The target is the energy transducer TonB from Xanthomonadaceae.

Target sequence: APAAPGETLAPGDVPVPIPGQTPAPEYPPAAMRSGDQGTVLVRVEVGADGVPTSVEVAQRSGSRDLDRAAVNAVRQWRFQPAQRDGQAVAGAVTVPIDFKMR

Starting antibody Fv, with heavy and light chains each numbered sequentially: VH: EVQLVQSGAEVKKPGSSVKVSCKASGGTFGGYTISWVRQAPGQGLEWMGGILLIFGTENYAQKFQGRVTITADESTSTAYMELSSLRSEDTAVYYCARNFWLSLELTSWGQGTLVTVSS VL: NFMLTQPHSVSESPGKTVTISCTRSSGSIGSKYVYWYQQRPGSAPTTVIRRNSARASGVPDRFSGSIDSSSNSASLTISGLKTEDEADYYCQSGDPYLNYLVFGGGTKLTVL

Backbone model:
Amino acid sequence: APAAPGETLAPGDVPVPIPGQTPAPEYPPAAMRSGDQGTVLVRVEVGADGVPTSVEVAQRSGSRDLDRAAVNAVRQWRFQPAQRDGQAVAGAVTVPIDFKMR
Amino acid sequence: EVQLVQSGAEVKKPGSSVKVSCKASGGTFGGYTISWVRQAPGQGLEWMGGILLIFGTENYAQKFQGRVTITADESTSTAYMELSSLRSEDTAVYYCARNFWLSLELTSWGQGTLVTVSS
Amino acid sequence: NFMLTQPHSVSESPGKTVTISCTRSSGSIGSKYVYWYQQRPGSAPTTVIRRNSARASGVPDRFSGSIDSSSNSASLTISGLKTEDEADYYCQSGDPYLNYLVFGGGTKLTVL
Repeated sequence: APAAPGETLAPGDVPVPIPGQTPAPEYPPAAMRSGDQGTVLVRVEVGADGVPTSVEVAQRSGSRDLDRAAVNAVRQWRFQPAQRDGQAVAGAVTVPIDFKMR
Repeated sequence: EVQLVQSGAEVKKPGSSVKVSCKASGGTFGGYTISWVRQAPGQGLEWMGGILLIFGTENYAQKFQGRVTITADESTSTAYMELSSLRSEDTAVYYCARNFWLSLELTSWGQGTLVTVSS
Repeated sequence: NFMLTQPHSVSESPGKTVTISCTRSSGSIGSKYVYWYQQRPGSAPTTVIRRNSARASGVPDRFSGSIDSSSNSASLTISGLKTEDEADYYCQSGDPYLNYLVFGGGTKLTVL
């Protein structure tokens, strides 16, 4: 049976986005004109240095433009890396990116 | 372990507002959600809403939408819950509690703040 | 969103076993973890079961948790019941990605 996606038990088990180092996605103009809204789930592999090494859509929003904008933004994010026995290690985390008008 | 310390008990008149604070000591809000949960006398726990500091977003239970405002000041590691248009049925103990933003477990709870609404 | 329904009260004698149910109204009980809290009068709740079935630190092994997909419910089971187990018990779930939590209505356990 599949595990519940993305639920984590404690800090350190996964990389954690660093406040102030998570630039917001640009709302794509075409999506804005169409009124597209939604949440993109983005899976991020993060190296021991806190830098994303892989950024992929885990769950689509329903709008390709929003999905791309989310991935592009998260590639620029920086993370506190996962920890194992007090040492930084590579890890993965899924983050929600919410697009709302207003 | 983070300790959540809430502001003291309040007595309020119907129609007024109350703002309860919740200060985290020994840690930051980063990577956490601060939730507000109330409990009227003899009643169950009721989630009111929470604020997820990493993304600067809040969400509210539908029952409280429009009357509750949850905010945070990261520089002081303090969250606030303001409930407006108070009625006698808003008499309750108001708890803050926190969870790692990717977990559902409320691992730290404040001591609770009794708000009494009476004329 | 969904609701979690618990019986209002349960009672049982010391030494016996009690089970408290927690039924999910929509969506699968297994899609998100269920947590159980114990609350004694005048105190904030404390976790007794995390992630459906794991005991929190310091919780006696007579406490156990489970889920059952056929009834779409979670259960808290307390065996070898002691008078100190008399408390209110809440199940809780939610969705971390949609940023909401859901509590069951609570169950008062009386140990007669």

All structures and binding effects described here are computed predictions, not measurements.

## Variant 1

Heavy glycine 30 is mutated to alanine and heavy glycine 31 to tyrosine. These CDR-H1 glycines only graze target Pro19 and Val16, respectively. The pair is predicted to strengthen the interaction, and this variant becomes the template, the basis for further mutation.

The pose shifts, and Tyr31 lies against target Pro11, Val16, Pro17 and Pro19, hydrogen bonding to Gln80 and the Pro17 backbone. An aromatic ring with a polar tip probably suits this proline-rich patch, although its effect is not separated from that of Ala30.

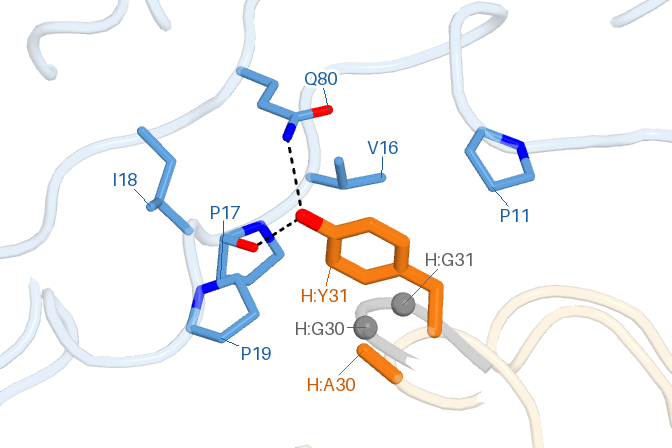
Heavy glycine 31 to tyrosine and glycine 30 to alanine near target Pro11, Val16, Pro17 and Pro19, with old side chains gray, new ones orange and target residues blue. Each close-up shows one of several predicted models, with close polar atoms joined by dashes; some don't hold up in repeat predictions, and the text doesn't count them.

## Variant 2

Heavy alanine 30, at the edge of target Pro19, becomes methionine, and heavy tyrosine 31, which covers the proline-rich patch, returns to glycine. With these mutations, the binder is expected to bind less tightly, so the template stands. Met30 reaches target Pro19 and Gln80, but Gly31 only skims Val16. Extra bulk at position 30 apparently cannot replace the ring and its hydrogen bonds.

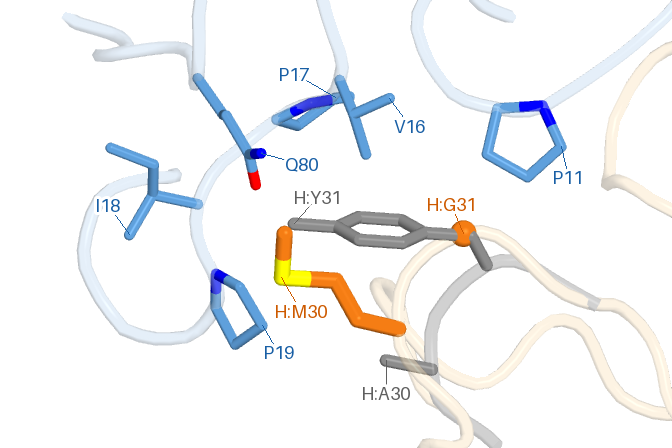
Heavy tyrosine 31 to glycine and alanine 30 to methionine, with target Val16, Pro19 and Gln80.

## Variant 3

Heavy isoleucine 54 (CDR-H2), against target Pro17 and Pro19, becomes leucine. Light tyrosine 97 (CDR-L3), against target Leu41 and Thr94, becomes phenylalanine. Together they give a predicted affinity that is roughly conserved, and the template is kept. Leu54 retains only Pro17, while Phe97 keeps both partners and adds target Pro96. Both mutations preserve hydrophobic bulk, which may explain the tolerance.

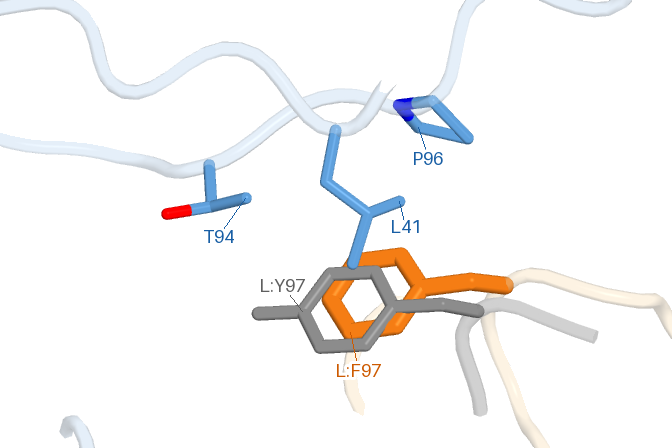
Light tyrosine 97 to phenylalanine, with target Leu41, Thr94 and Pro96.

## Variant 4

Heavy tyrosine 31, on the proline-rich patch, becomes methionine, and light serine 57 (CDR-L2), which brushes target Gly6, becomes leucine. The pair weakens the modelled interaction and is not retained. Met31 holds only target Val16, and Leu57 has no stable partner. A flexible side chain plausibly substitutes poorly for the flat ring and hydroxyl of tyrosine.

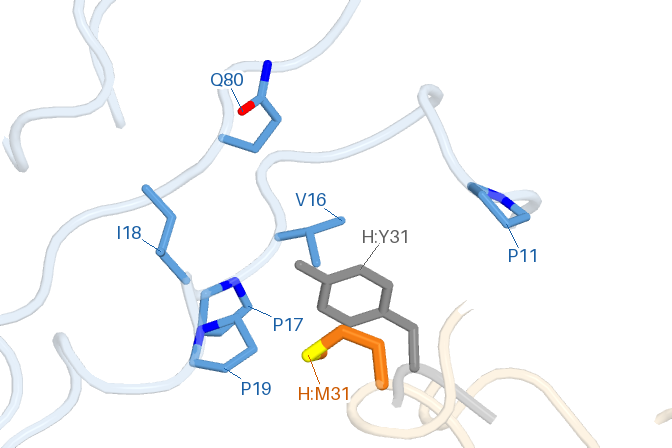
Heavy tyrosine 31 to methionine, with target Pro11, Val16, Pro17 and Pro19.

## Variant 5

Heavy threonine 107 (CDR-H3), resting on target Thr8, becomes tyrosine, and light tyrosine 97, on target Leu41 and Thr94, becomes histidine. The binder is expected to bind far less tightly, and the template is unchanged.

In a shifted pose, Tyr107 loses Thr8, His97 keeps only Leu41, and heavy Tyr31 loses its hydrogen bond to target Pro17. Excess bulk at 107 or a smaller, more polar ring at 97 could be responsible.

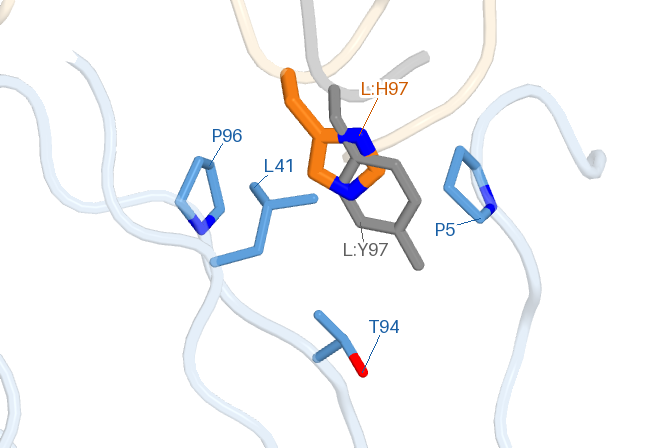
Light tyrosine 97 to histidine, with target Pro5, Leu41, Thr94 and Pro96.

## Variant 6

Heavy tyrosine 32 (CDR-H1), which contacts target Pro11, becomes phenylalanine, and heavy serine 103 (CDR-H3), which has no stable partner, becomes arginine. Predicted affinity is compromised, and neither mutation is kept.

Arg103 meets target Glu7 and Thr8, but the pose moves, Phe32 leaves Pro11, and heavy Phe100 loses target Leu9, Ala10 and Val14. The lost nonpolar packing seems to outweigh the new contacts.

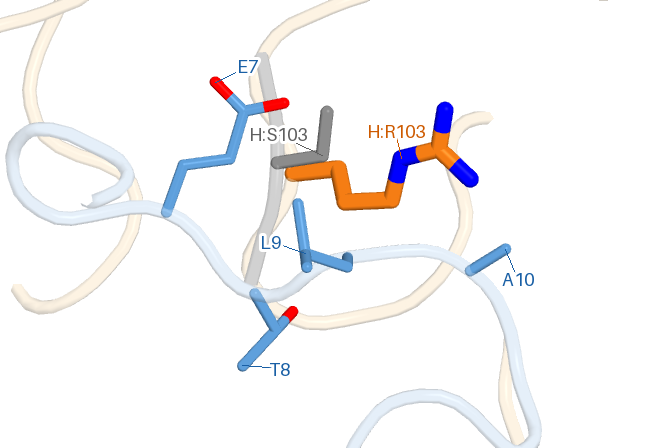
Heavy serine 103 to arginine, with target Glu7, Thr8, Leu9 and Ala10.

## Variant 7

Heavy phenylalanine 100 (CDR-H3) becomes glutamate and light arginine 51 (CDR-L2) becomes phenylalanine. Phe100 sits against target Leu9, Ala10, Pro11, Val14 and Val16, whereas Arg51 grazes target Ala3, Ala4 and Glu7. The pair is predicted to weaken the interaction greatly and is set aside. No reliable pose emerges, so new contacts cannot be assigned, but a carboxylate is likely to be costly against so nonpolar a loop.

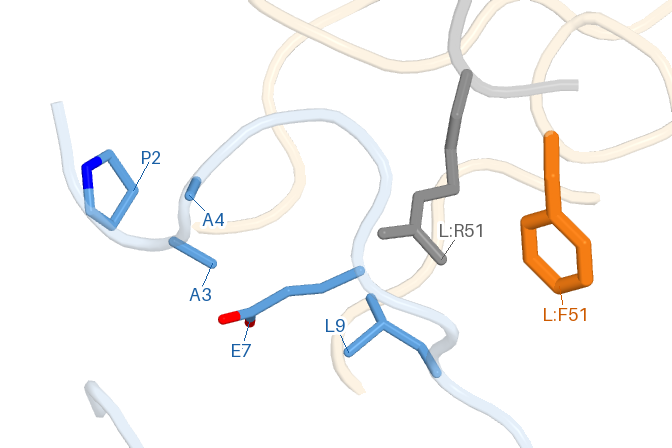
Light arginine 51 to phenylalanine, with target Ala3, Ala4 and Glu7.

## Variant 8

Light arginine 51 becomes methionine and light arginine 55 becomes histidine. Both make only marginal contact from CDR-L2, the first with target Ala3, Ala4 and Glu7, the second with Gly6. The binder is expected to bind more tightly, and this variant becomes the template. Neither new residue engages the target consistently, and the contacts do not explain the gain.

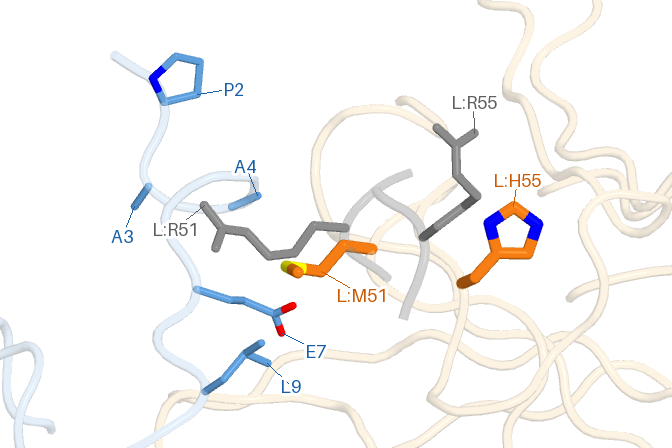
Light arginine 51 to methionine and arginine 55 to histidine, with target Ala3, Ala4, Glu7 and Leu9.

## Variant 9

Heavy tyrosine 31, packed and hydrogen bonded on the proline-rich patch, becomes lysine. Light glycine 30 (CDR-L1), with no regular contact, becomes leucine. Computed affinity is severely compromised, and the template stands. Lys31 merely brushes target Gln80, and Leu30 skims target Pro2 and Ala3. A charged, flexible chain is probably a poor match for the prolines and valine that the ring covers.

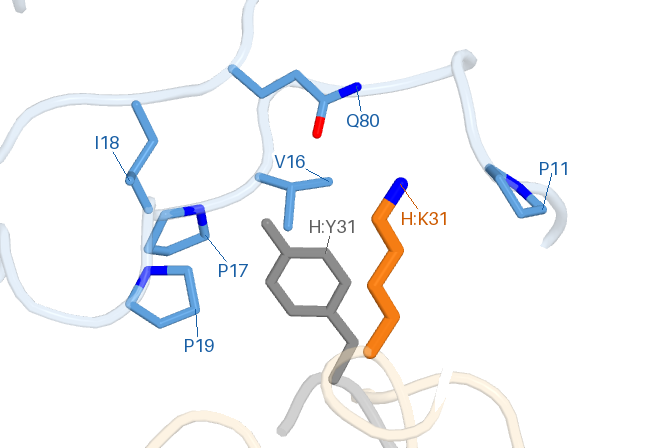
Heavy tyrosine 31 to lysine, with target Pro11, Val16, Pro19 and Gln80.

## Variant 10

Heavy isoleucine 54, on target Pro17 and Pro19, becomes valine. Heavy tryptophan 101 (CDR-H3), on the target strand residues Val93, Val95 and Pro96, becomes arginine. The pair greatly weakens the predicted interaction and is dropped. The complex cannot be modelled with confidence. Exchanging an indole for a charge on a hydrophobic strand is a likely cause, though the shorter Val54 may contribute.

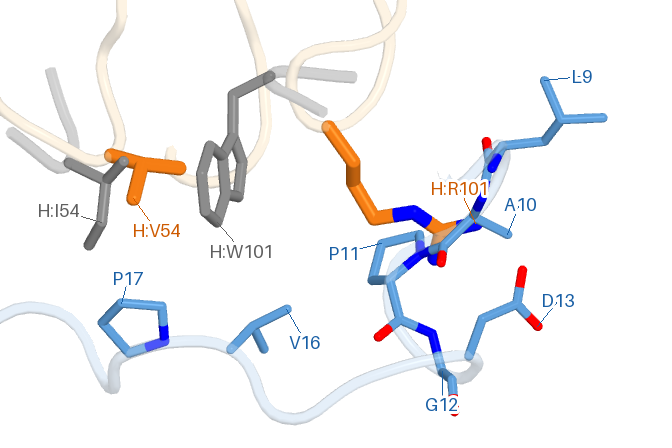
Heavy tryptophan 101 to arginine and isoleucine 54 to valine, laid onto the template's pose, with target Leu9, Pro11, Val16 and Pro17.

## Variant 11

Heavy leucine 104 (CDR-H3), which has no persistent target contact, is mutated to lysine. With this mutation alone, the binder is expected to bind far less tightly, so leucine stays.

Lys104 forms a backbone hydrogen bond with target Glu7, but heavy Tyr31 loses its bond to target Pro17 and light Leu98 leaves target Thr39. Leucine may support the shape of CDR-H3, although the contacts do not establish this.

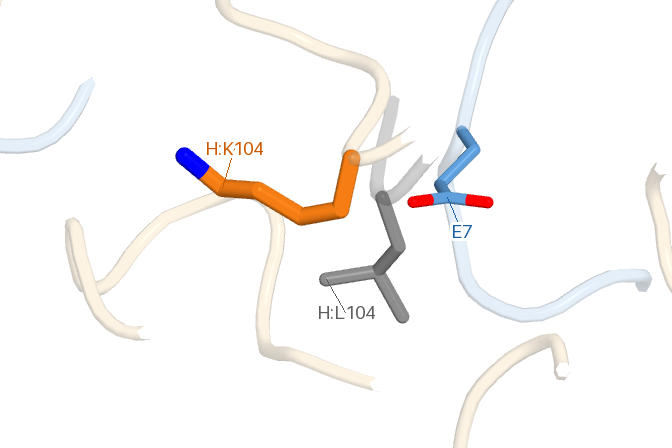
Heavy leucine 104 to lysine, with target Glu7.

## Variant 12

Heavy tyrosine 32 becomes lysine and light tyrosine 33 (CDR-L1) becomes histidine. In this template they lightly touch target Pro11 and Glu7, respectively. Predicted affinity is sharply reduced, and neither is carried forward.

His33 packs against Glu7 and hydrogen bonds to it, but Lys32 finds no partner, and heavy Phe55, Phe100 and Trp101 lose target Val95, Ala10 and Val93, respectively. Tyr32 may help position these aromatic residues.

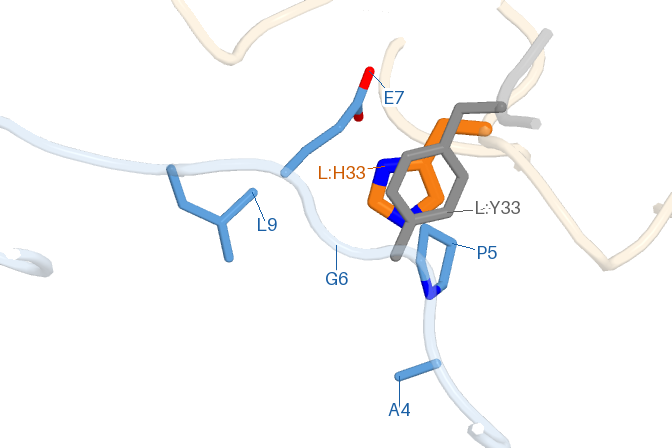
Light tyrosine 33 to histidine, with target Pro5, Gly6 and Glu7.

## Variant 13

Heavy phenylalanine 100, against target Leu9, Ala10, Pro11 and Val16, becomes valine, and light tyrosine 33, grazing target Glu7, becomes arginine. The pair is predicted to weaken the interaction greatly, leaving the template in place. No dependable pose is obtained. Valine may be too small to span the loop, which would fit a need for the ring in variant 7, but neither variant isolates position 100.

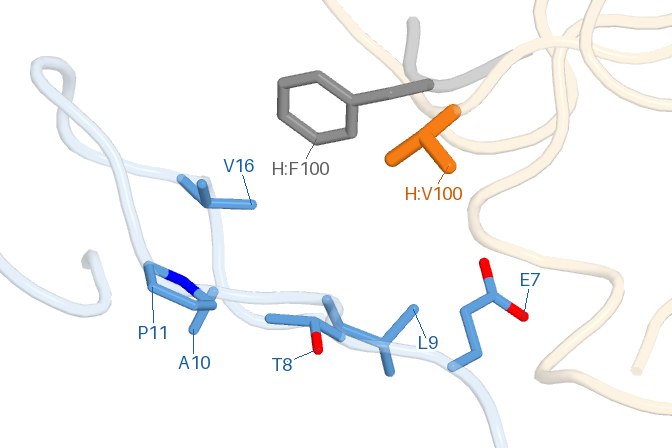
Heavy phenylalanine 100 to valine, with target Leu9, Ala10, Pro11 and Val16.

## Variant 14

Heavy serine 103, now brushing target Thr8 and Leu9, becomes asparagine, and light tyrosine 33, at the edge of target Glu7, becomes glycine. The binder is expected to bind about as tightly, and the template is kept. Asn103 rests on Thr8 and hydrogen bonds to the Leu9 backbone, while Gly33 makes no lasting contact. Either the light-chain ring matters little or the asparagine offsets its loss.

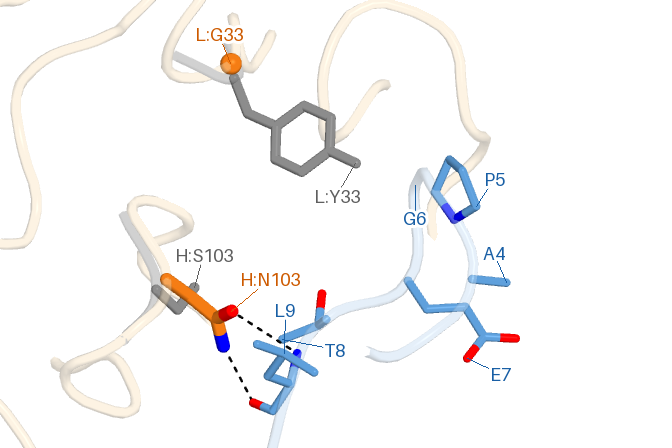
Heavy serine 103 to asparagine and light tyrosine 33 to glycine, with target Glu7, Thr8 and Leu9.

## Variant 15

Heavy threonine 57 (CDR-H2), which just reaches target Asp98, is mutated to arginine. Introduced alone, it gives an improved predicted affinity, and this variant becomes the template.

Arg57 lies against target Pro96 and forms a salt bridge with Asp98, while light Tyr97 gains a hydrogen bond to the target Thr94 backbone. Arginine probably suits this strand because its long stem covers the proline while delivering a positive charge to the carboxylate.

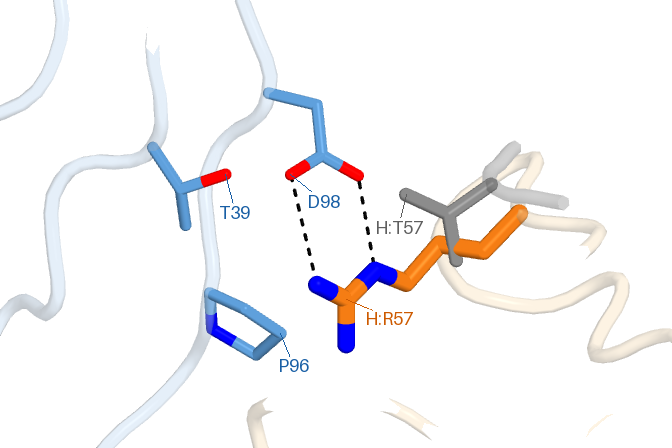
Heavy threonine 57 to arginine, with target Thr39, Pro96 and Asp98.

## Variant 16

Heavy tyrosine 31, contacting target Val16, Pro19 and the Pro17 backbone, becomes isoleucine. Heavy arginine 57, on target Pro96 and Asp98, becomes histidine. The pair greatly weakens the computed interaction and is not retained. Ile31 meets target Pro11 and Val16 without a hydrogen bond, and His57 touches Asp98 without a salt bridge. Both lost polar interactions plausibly contribute.

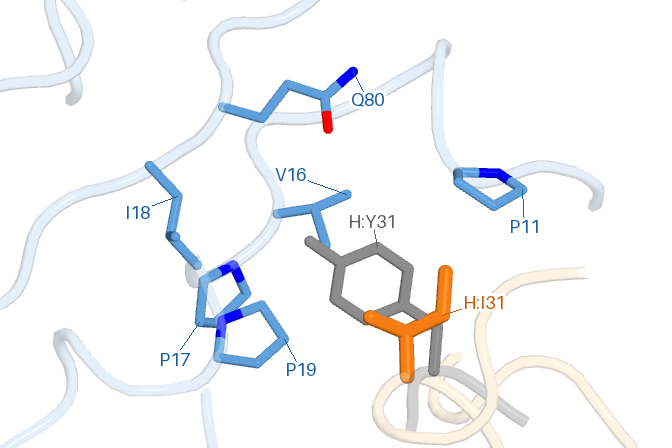
Heavy tyrosine 31 to isoleucine, with target Pro11, Val16, Pro17 and Pro19.

## Variant 17

Light methionine 51, now against target Leu9, returns to arginine, and light tyrosine 100 (CDR-L3), without a stable target partner, becomes phenylalanine. The binder is expected to bind more tightly, and this variant becomes the template.

Arg51 only grazes target Ala3, and light Phe100 remains unengaged. Elsewhere, heavy Tyr32 gains target Pro11 and heavy Phe100 and Leu102 gain target Val14, while contacts with target Glu7 are lost. The benefit appears indirect and cannot be assigned to either mutation.

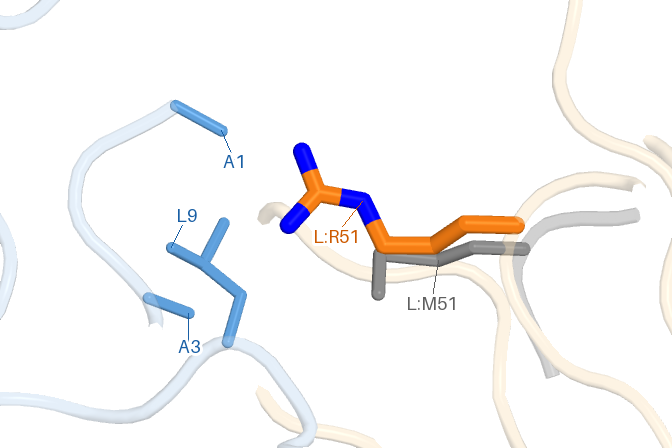
Light methionine 51 to arginine, with target Ala1, Ala3 and Leu9.

## Variant 18

Heavy tyrosine 32, which rests on target Pro11, is mutated to alanine. Predicted affinity is severely compromised, so tyrosine stays. Ala32 loses the contact, the pose shifts, heavy Tyr31 also leaves Pro11, and heavy Phe55 leaves target Val95 and Pro96. Tyr32 seems to brace the wider interface, and variant 6 suggests that a ring without the hydroxyl may not suffice.

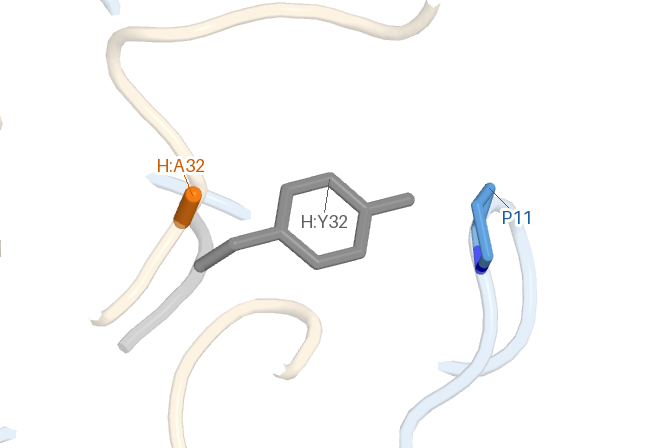
Heavy tyrosine 32 to alanine, with target Pro11.

## Final design and target preferences

The best design is variant 17, which has a confidently modelled interface and is predicted to bind far better than the start. It carries heavy glycine 30 to alanine, glycine 31 to tyrosine and threonine 57 to arginine, with light arginine 55 to histidine and tyrosine 100 to phenylalanine.

Final sequence: VH: EVQLVQSGAEVKKPGSSVKVSCKASGGTFAYYTISWVRQAPGQGLEWMGGILLIFGRENYAQKFQGRVTITADESTSTAYMELSSLRSEDTAVYYCARNFWLSLELTSWGQGTLVTVSS VL: NFMLTQPHSVSESPGKTVTISCTRSSGSIGSKYVYWYQQRPGSAPTTVIRRNSAHASGVPDRFSGSIDSSSNSASLTISGLKTEDEADYYCQSGDPYLNFLVFGGGTKLTVL

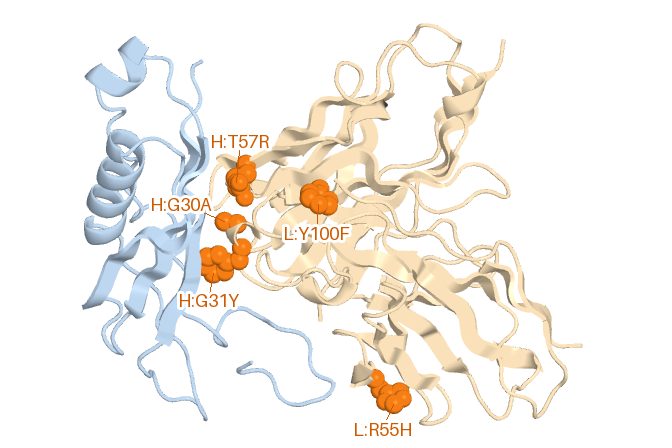
The final complex, with the target pale blue, the binder pale orange and side chains that differ from the start as orange spheres.

The predictions favor aromatic and hydrophobic side chains on two target surfaces. On the loop from Leu9 to Pro19, these are heavy Tyr31, Tyr32 and Phe100, supported by heavy Ile54 and Leu102, with Tyr31 also hydrogen bonding to the target backbone. On the strand surface formed by Leu41 and Val93 to Pro96, they are heavy Phe55, heavy Trp101 and light Tyr97. Beside this surface, arginine is favored at heavy 57 to pair with target Asp98. Leucine at heavy 54 and phenylalanine at light 97 are tolerated together.

The predictions most directly disfavor alanine at heavy 32 and lysine at heavy 104, even though Leu104 itself has no stable target contact. Paired mutations also argue against replacing the rings at heavy 31, 100 and 101 with smaller or charged side chains, and against gaining contacts with target Glu7 at the expense of nonpolar packing.